# Designing a minibinder for a ubiquinone methyltransferase

The target is a Xanthomonadales protein annotated as 3-demethylubiquinone-9 3-methyltransferase, or possibly one domain of it.

Target sequence: MPLNTYLSFDGDCRQALESYAALLGGKAMAMMTFGEMPPSEECPEPPAAVKERIMHGCIDIGGHLLMGTDATPDHPYAGITGSYISFQTGDTAEAERVFAALADGAKRIEMPLQPTFWAKRYGSLVDRHGVPWMVNCSDPCPED

The starting design is a helical minibinder of 78 residues: GRRRRLRRISRKARRFLRRLRRALRKMYKKIFEKAKDPNDLKEFEKYFKKYFPHIYNFLKRFAKRHGLDVKDVIAALM

Predicted complex (target, then binder):
Amino acid sequence: MPLNTYLSFDGDCRQALESYAALLGGKAMAMMTFGEMPPSEECPEPPAAVKERIMHGCIDIGGHLLMGTDATPDHPYAGITGSYISFQTGDTAEAERVFAALADGAKRIEMPLQPTFWAKRYGSLVDRHGVPWMVNCSDPCPED
Amino acid sequence: GRRRRLRRISRKARRFLRRLRRALRKMYKKIFEKAKDPNDLKEFEKYFKKYFPHIYNFLKRFAKRHGLDVKDVIAALM
Repeated sequence: MPLNTYLSFDGDCRQALESYAALLGGKAMAMMTFGEMPPSEECPEPPAAVKERIMHGCIDIGGHLLMGTDATPDHPYAGITGSYISFQTGDTAEAERVFAALADGAKRIEMPLQPTFWAKRYGSLVDRHGVPWMVNCSDPCPED
Repeated sequence: GRRRRLRRISRKARRFLRRLRRALRKMYKKIFEKAKDPNDLKEFEKYFKKYFPHIYNFLKRFAKRHGLDVKDVIAALM
């Protein structure tokens, strides 16, 4: 697959990705810290403050990959703006459950989950990890 | 078998691969759960590429620097 979502976090990448996998029925397939990578001339030993930060994480949700990393002082955290992870479902109860879980401790609720002219339920938020989400409940899109 | 193909590289490089393999062992189980045969190098490489793409790319450069096929380097991590 030539395209994957890759998110930046500020120290909570493991917690975020594991919570998303649990919420959405996925599995964590990679979770490697900076300290677990052996040092070499190209990859020197990280500072103590960085060792437990996630160098690379990947969860697999029904074949869809969501990857992430923790920022470091050399590549500082800048936040996530102007893009969203969109969760689609035809099941209103699932939309309500997923939105409520993401909303718990959210940094901001942009639109509470509600009916719109295009969806049975739609809402958007920035979750506790700084990740923008949309939850969209509508009839399934026709598949070829 | 697979370890004989690494005899041309330095002790430092072999130690690096052994330590990387140890670090990845916790995740081996999940990779092998998707493979029909956990000793199948082609399947292991496919799932490693999928879930660890930048480590895979690093190992490609590592293999090139040491005159090895990347498959031999990946096999050392199994």

The site on the target centres on methionine-rich strands, which carry Ala28 through Met32, His56, Asp60, Leu65 and Met67. Beside them lie the helical residue Glu36 and a loop running from Met37 to Glu42.

Each mutant is made from the best design so far, called the template, and is compared with it. All substitutions are in the binder. Every structure here, and every gain, loss or neutral effect, is a computational estimate rather than a measurement.

1. L20F enlarges a leucine in the binder's second helix that rests on target Pro38. Predicted binding by the mutant trails far behind the template's. The phenylalanine touches both Met37 and Pro38 of the target, so lost contact is not the explanation; the rigid ring may simply fit this loop poorly.

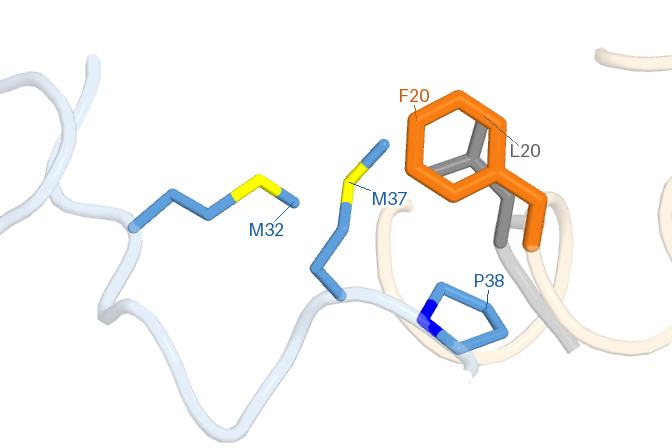
L20F beside target Met32, Met37 and Pro38, with the old side chain gray, the new one orange and target residues blue. The close-ups each come from a single predicted structure, whose polar contacts are dashed; some don't hold up in repeat predictions, and the text doesn't count them.

2. A23L replaces a small alanine that lies against target Glu36. It is likely a setback. The leucine also reaches target Met32, but binder Leu24 loses that residue, and binder Met27 and Lys30 lose contacts along the same strand. The extra bulk may prop the helix away from the surface.

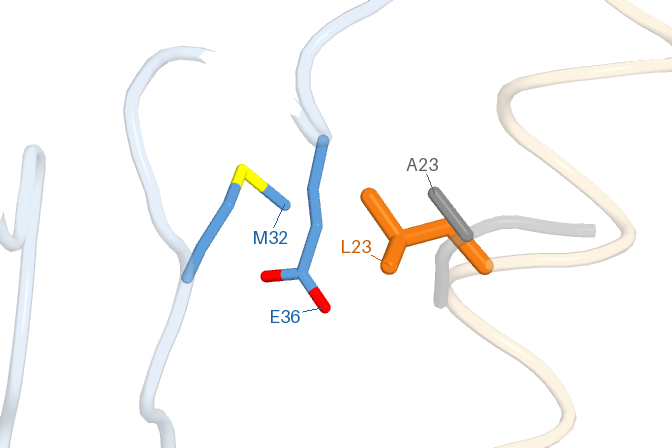
A23L with target Met32 and Glu36.

3. L24D puts an acid in place of the leucine that covers target Met32. It is a large predicted loss for binding. The mutant cannot be placed reliably on the target, plausibly because pressing a carboxylate against methionine strips away its water without offering a polar partner.

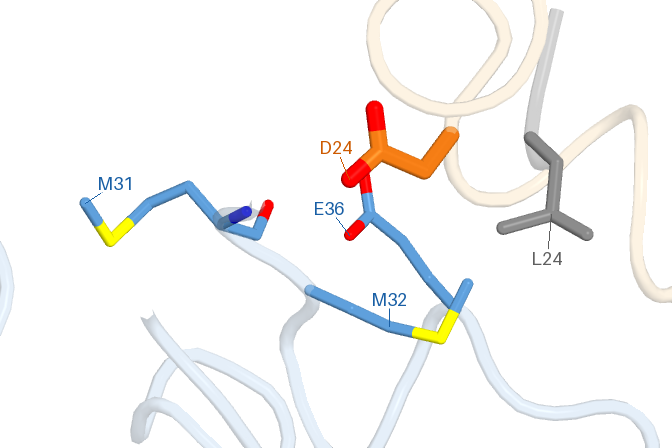
L24D overlaid on the template's pose, near target Met31, Met32 and Glu36.

4. F52W enlarges a binder loop residue that touches target Ala30. Predicted binding surpasses the template's, and the substitution is carried forward. The tryptophan spans target Ala30, Met31, Met32 and His56, suggesting that its broader ring fills this patch better. Binder Tyr47 also gains a hydrogen bond to the target backbone, while binder Lys30 loses one.

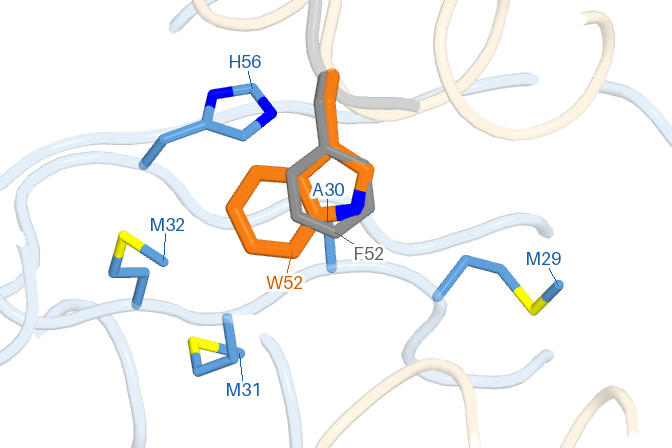
F52W with target Met29 through Met32 and His56.

5. M27F, Y47N, Y51A and W52Y come together. Binder Met27 and Trp52 lie along the target strand around Ala30, Tyr47 bonds to its backbone, and Tyr51 reaches target Met29, His56, Asp60 and Leu65. The set is likely a major setback. No dependable bound structure emerges. Shrinking three aromatic side chains probably hollows out the interface, though no single substitution can be blamed.

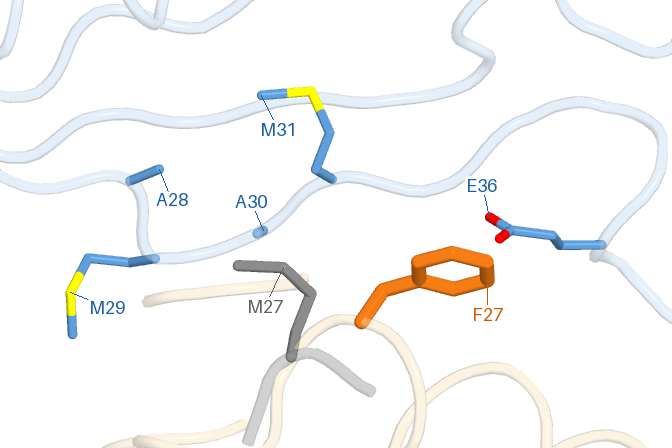
M27F overlaid on the template's pose, near target Ala28 through Met31 and Glu36.

6. Y47V removes the tyrosine that hydrogen-bonds to the backbone of target Met29. It is a large computed loss for binding. Valine makes no lasting target contact, and the salt bridge from binder Lys50 to target Asp60 disappears. The missing bonds may contribute, but a short, beta-branched residue could also unsettle the binder's third helix.

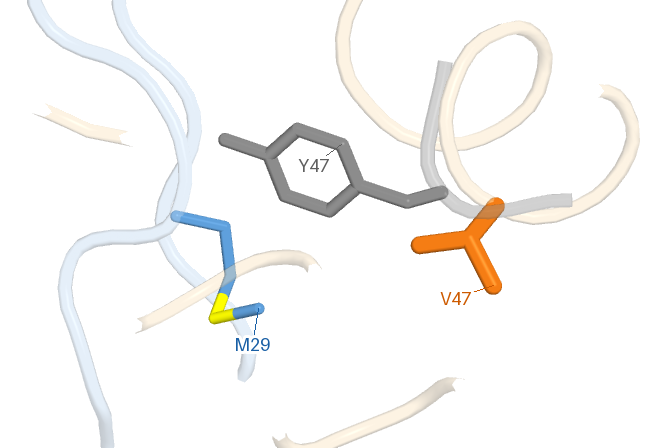
Y47V with target Met29.

7. F16M, L20I, A23I and Y51M alter two regions. The first three positions face the target between Glu36 and Ser40, while binder Tyr51 sits on the strands and hydrogen-bonds to target His56 and Asp60. Modelled binding falls far short of the template's, and the binder's placement is uncertain. Losing the tyrosine is one possible cause, and crowding at position 23, as suspected for A23L, is another.

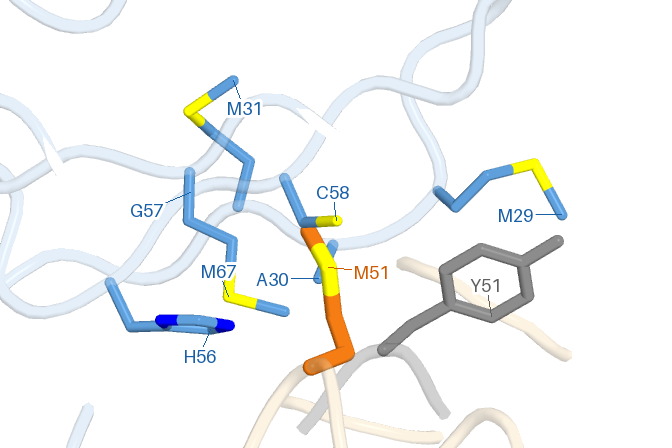
Y51M overlaid on the template's pose, near target residues including Met29, His56, Cys58 and Met67.

8. M27E, K42E, Y47E and W52F add three acids and restore the original phenylalanine. Binder Met27, Tyr47 and Trp52 all meet the target strand around Ala30, whereas Lys42 has no regular partner. This is likely a severe setback, with no trustworthy complex to inspect. Charges probably suit that greasy strand poorly, and the mutant also undoes the favorable F52W.

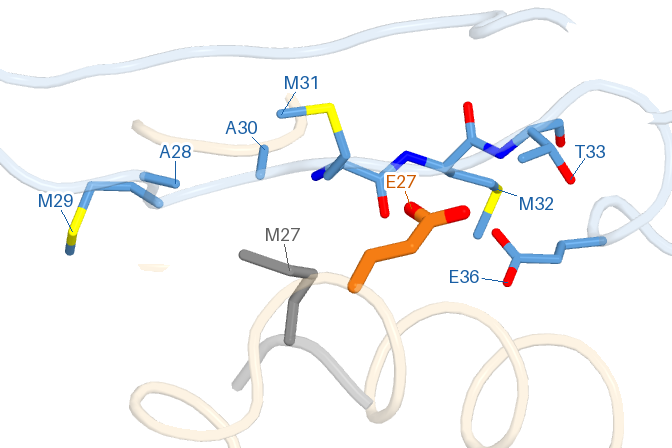
M27E overlaid on the template's pose, near target Ala28 through Thr33 and Glu36.

9. K12Y, Y51Q, P53T and I55L change a lysine that grazes target Glu41, the tyrosine at target Asp60, and the residues touching target Met67 and Met37. The combination is a predicted loss for binding. The binder docks differently: its Tyr12 occupies the strand patch and hydrogen-bonds to target His56, its Gln51 and Thr53 are disengaged, and its Leu55 meets target Pro38. One tyrosine taking over from another suggests that the patch favors an aromatic ring.

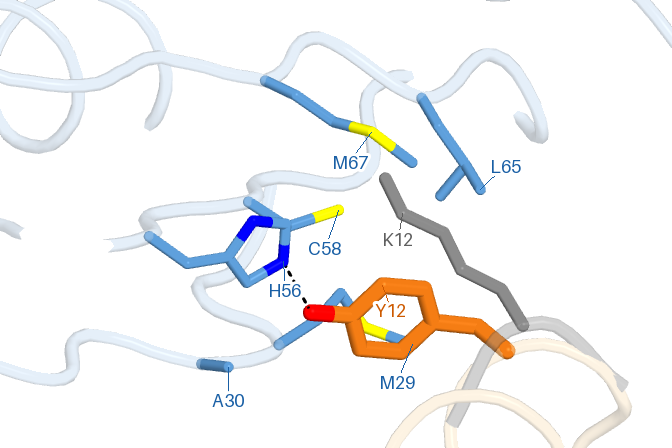
K12Y with the template overlaid on the mutant's pose, near target Met29, Ala30, His56, Cys58, Leu65 and Met67.

10. Y28L replaces a second-helix tyrosine that has no consistent target contact. Predicted binding resembles the template's, and the substitution is not kept. Leucine stays off the target too, which probably explains the tolerance, although binder Ala23 and Met27 lose some packing.

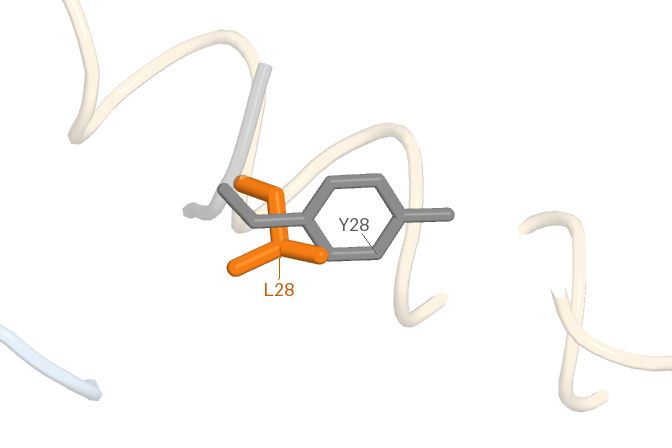
Y28L, with no target residue close enough to draw.

11. L24K, K26I, I55Q and F58V remove, respectively, packing on target Met32, a salt bridge to Glu36, packing on Met37 and a glancing contact with Glu42. Together they are likely a large setback. The binder shifts, bringing its Ile26 onto target Pro38 in place of its Phe16 and Arg19. Binder Lys24 only brushes target Glu42, and Gln55 and Val58 find no stable partners. Making positions 24 and 55 polar plausibly loosens the hold on the methionines.

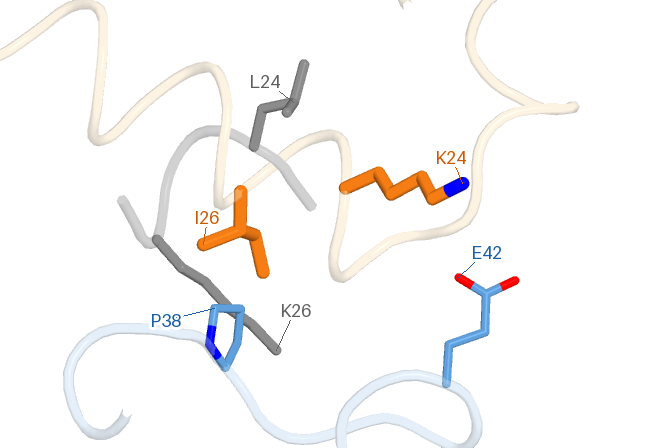
K26I and L24K with the template overlaid on the mutant's pose, near target Pro38 and Glu42.

12. F16L, L24A, M27R and K50D span the site. The old residues touch, in order, target Pro38 and Ser40, Met32, Ala28 through Met31, and Asp60 and Leu65. The result is a heavy predicted loss for binding, without a well-defined docking position. Binder Asp50 could repel target Asp60, while the other substitutions probably erode hydrophobic packing.

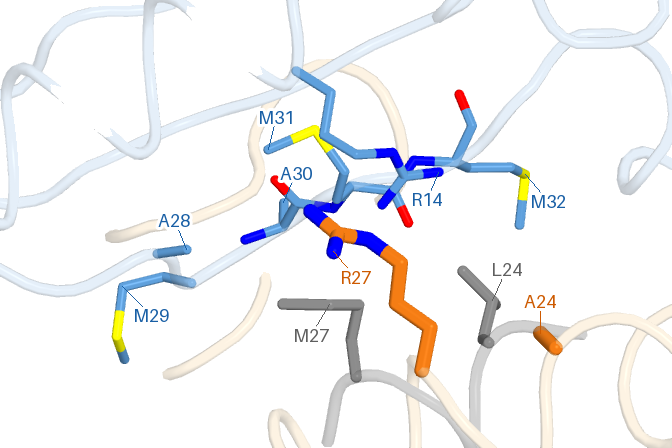
M27R and L24A overlaid on the template's pose, near target Arg14 and Ala28 through Met32.

13. M27N, Y28L, I55L and L68V change the methionine lying along target Ala28 through Met31, the isoleucine on target Met37, and two residues off the interface. Predicted binding exceeds the template's, and all four are carried forward. Binder Asn27 hydrogen-bonds to the backbone of target Met31, and binder Leu55 stays on Met37. Binder Lys30 regains its bond to the target Ala28 backbone and binder Lys34 pairs with target Asp60, while binder Tyr47 gives up its hydrogen bond. A compact, neutral amide may suit the strand's exposed backbone, but only Y28L has been tried alone, so the credit cannot be assigned.

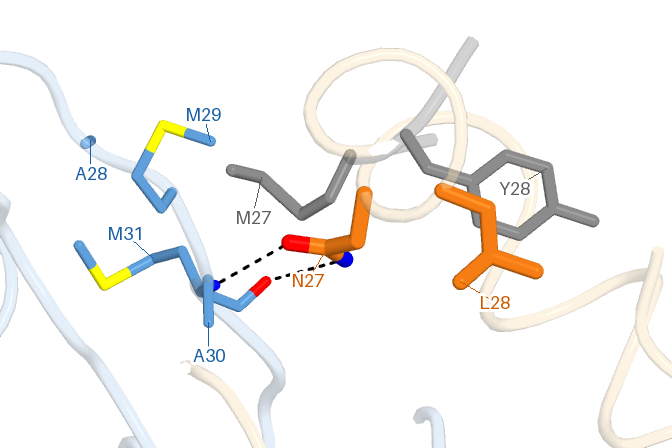
M27N and Y28L with target Ala28 through Met31.

14. K71L replaces a lysine in the fifth helix that does not engage the target. It is likely a wash, and the template stands. The leucine is equally uninvolved. Binder Lys50 loses its salt bridge to target Asp60, which suggests that this pairing is dispensable here.

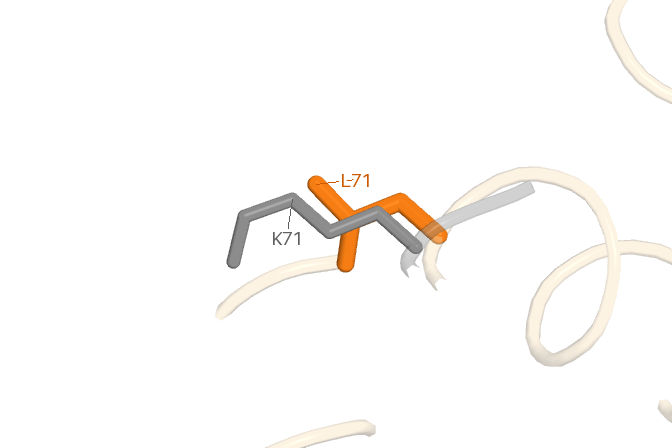
K71L, with no target residue within drawing distance.

15. E33A trims a glutamate that only skims target Lys27. It is a computed loss for binding. Alanine has no steady partner, and the salt bridge between neighboring binder Lys34 and target Asp60 is gone. The glutamate may help indirectly, by positioning that lysine or complementing the charge on target Lys27.

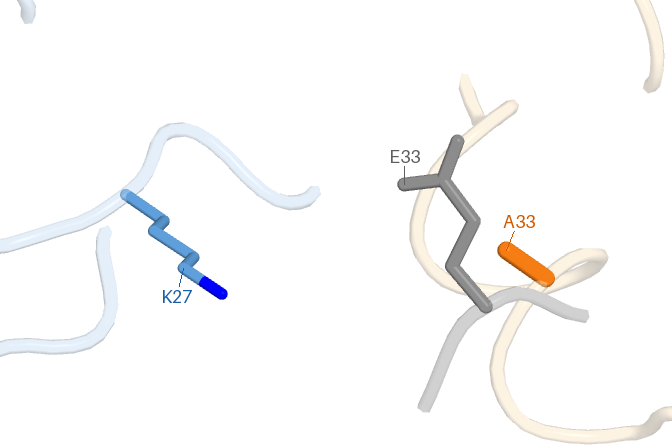
E33A with target Lys27.

16. N27V, K30M, P53N and R65K replace the residues bonded to the target backbone at Met31 and Ala28, the proline on target Met67, and the arginine paired with target Glu42. Expected binding lags far behind the template's, and no clear binding mode appears. Valine and methionine side chains cannot donate hydrogen bonds, so a weaker grip on the strand is one reasonable guess.

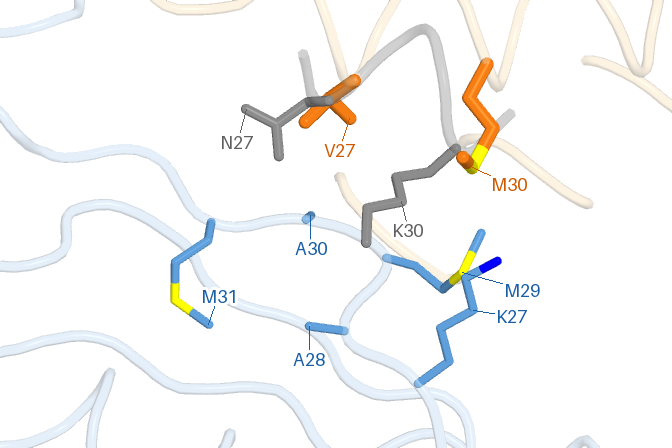
K30M and N27V overlaid on the template's pose, near target Lys27 through Met31.

17. K46E reverses a third-helix charge that has no regular contact with the target. It is likely a wash and is not adopted. The glutamate makes no lasting contact either, so it presumably sits too far from the target's charges to matter much.

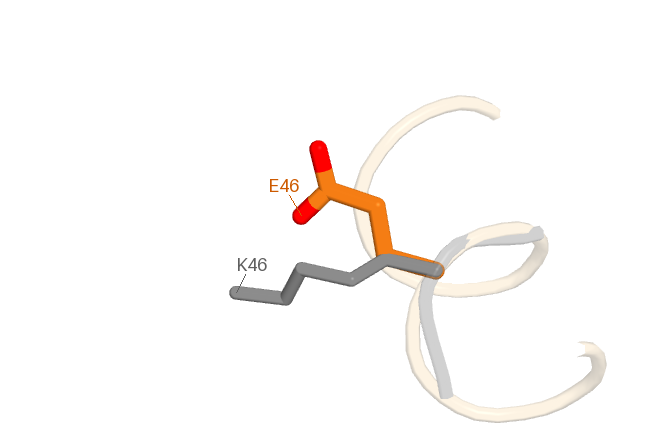
K46E, with no target residue near enough to show.

18. E33Y, K50E, Y51F and R65M alter polar groups. Binder Glu33 lies near target Lys27, binder Lys50 and Tyr51 both engage target Asp60 and Leu65, and binder Arg65 pairs with target Glu42. The set is a steep predicted loss for binding, and the complex is too uncertain to read. Removing the tyrosine hydroxyl while placing an acid beside target Asp60 may be especially costly.

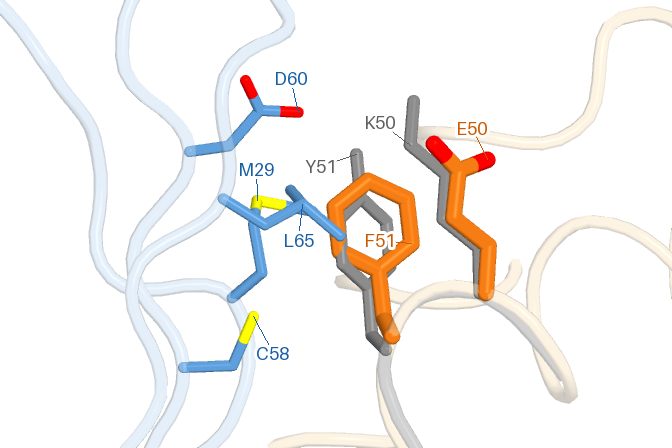
Y51F and K50E overlaid on the template's pose, near target Met29, Cys58, Asp60 and Leu65.

19. F16Y, L24I, E33A and L55F change the residues at target Pro38 and Ser40, Met32, Lys27, and Met37, respectively. Predicted binding trails the template's by a wide margin. Binder Tyr16 and Phe55 keep the old partners, but Ile24 hardly reaches target Met32. Binder Lys30 and Lys34 lose their polar bonds, although Tyr47 recovers its own. E33A is unfavorable by itself, and looser packing at position 24 may add to the cost.

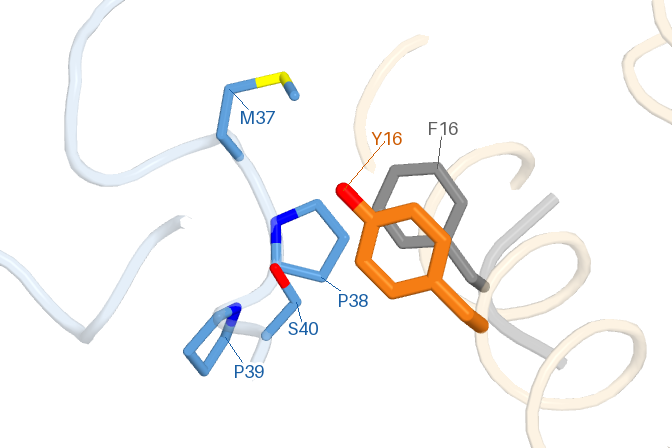
F16Y with target Met37 through Ser40.

The best design is mutant 13, which carries M27N, Y28L, F52W, I55L and L68V relative to the start. It is predicted to bind far better than the starting design, and its interface is modelled with confidence.

Final sequence: GRRRRLRRISRKARRFLRRLRRALRKNLKKIFEKAKDPNDLKEFEKYFKKYWPHLYNFLKRFAKRHGVDVKDVIAALM

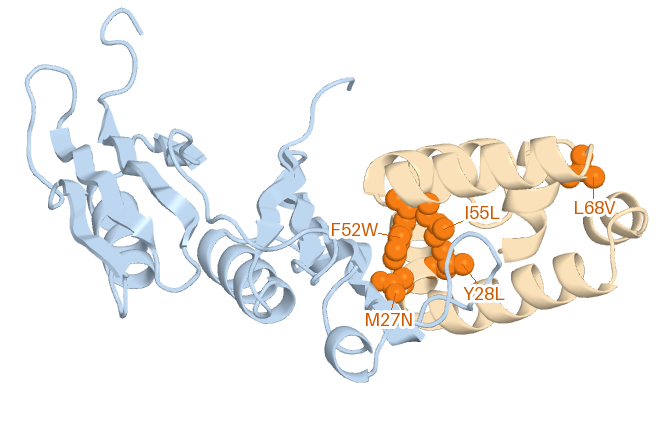
The final complex, with the target pale blue, the binder pale orange and side chains that differ from the start as orange spheres.

The predictions favor a binder that lays aromatic rings on the target's strands. Tryptophan at binder position 52, covering target Ala30, Met32 and His56, is the only gain traced to a single substitution. Binder Tyr51 combines packing with hydrogen bonds, and every mutant that replaces it fares worse, though always alongside other changes. Tyrosine is also preferred to valine at position 47, even though its hydrogen bond is absent from the final model.

Around that centre, the favored design uses polar side chains with specific partners. Binder Asn27 and Lys30 bond to the strand backbone, binder Lys34 pairs with target Asp60, apparently helped by binder Glu33, and binder Arg65 pairs with target Glu42. Leucines at binder positions 20, 24 and 55 cover target Pro38, Met32 and Met37, with binder Phe16 also resting on the loop.

The predictions argue against extra bulk at positions 20 and 23 and against charge at position 24. Less directly, they discourage charge at position 27 and acids facing target Asp60. Single substitutions at positions 28, 46 and 71 change little, so the better prospects seem to lie in a close fit to the methionine-rich strands and their polar rim.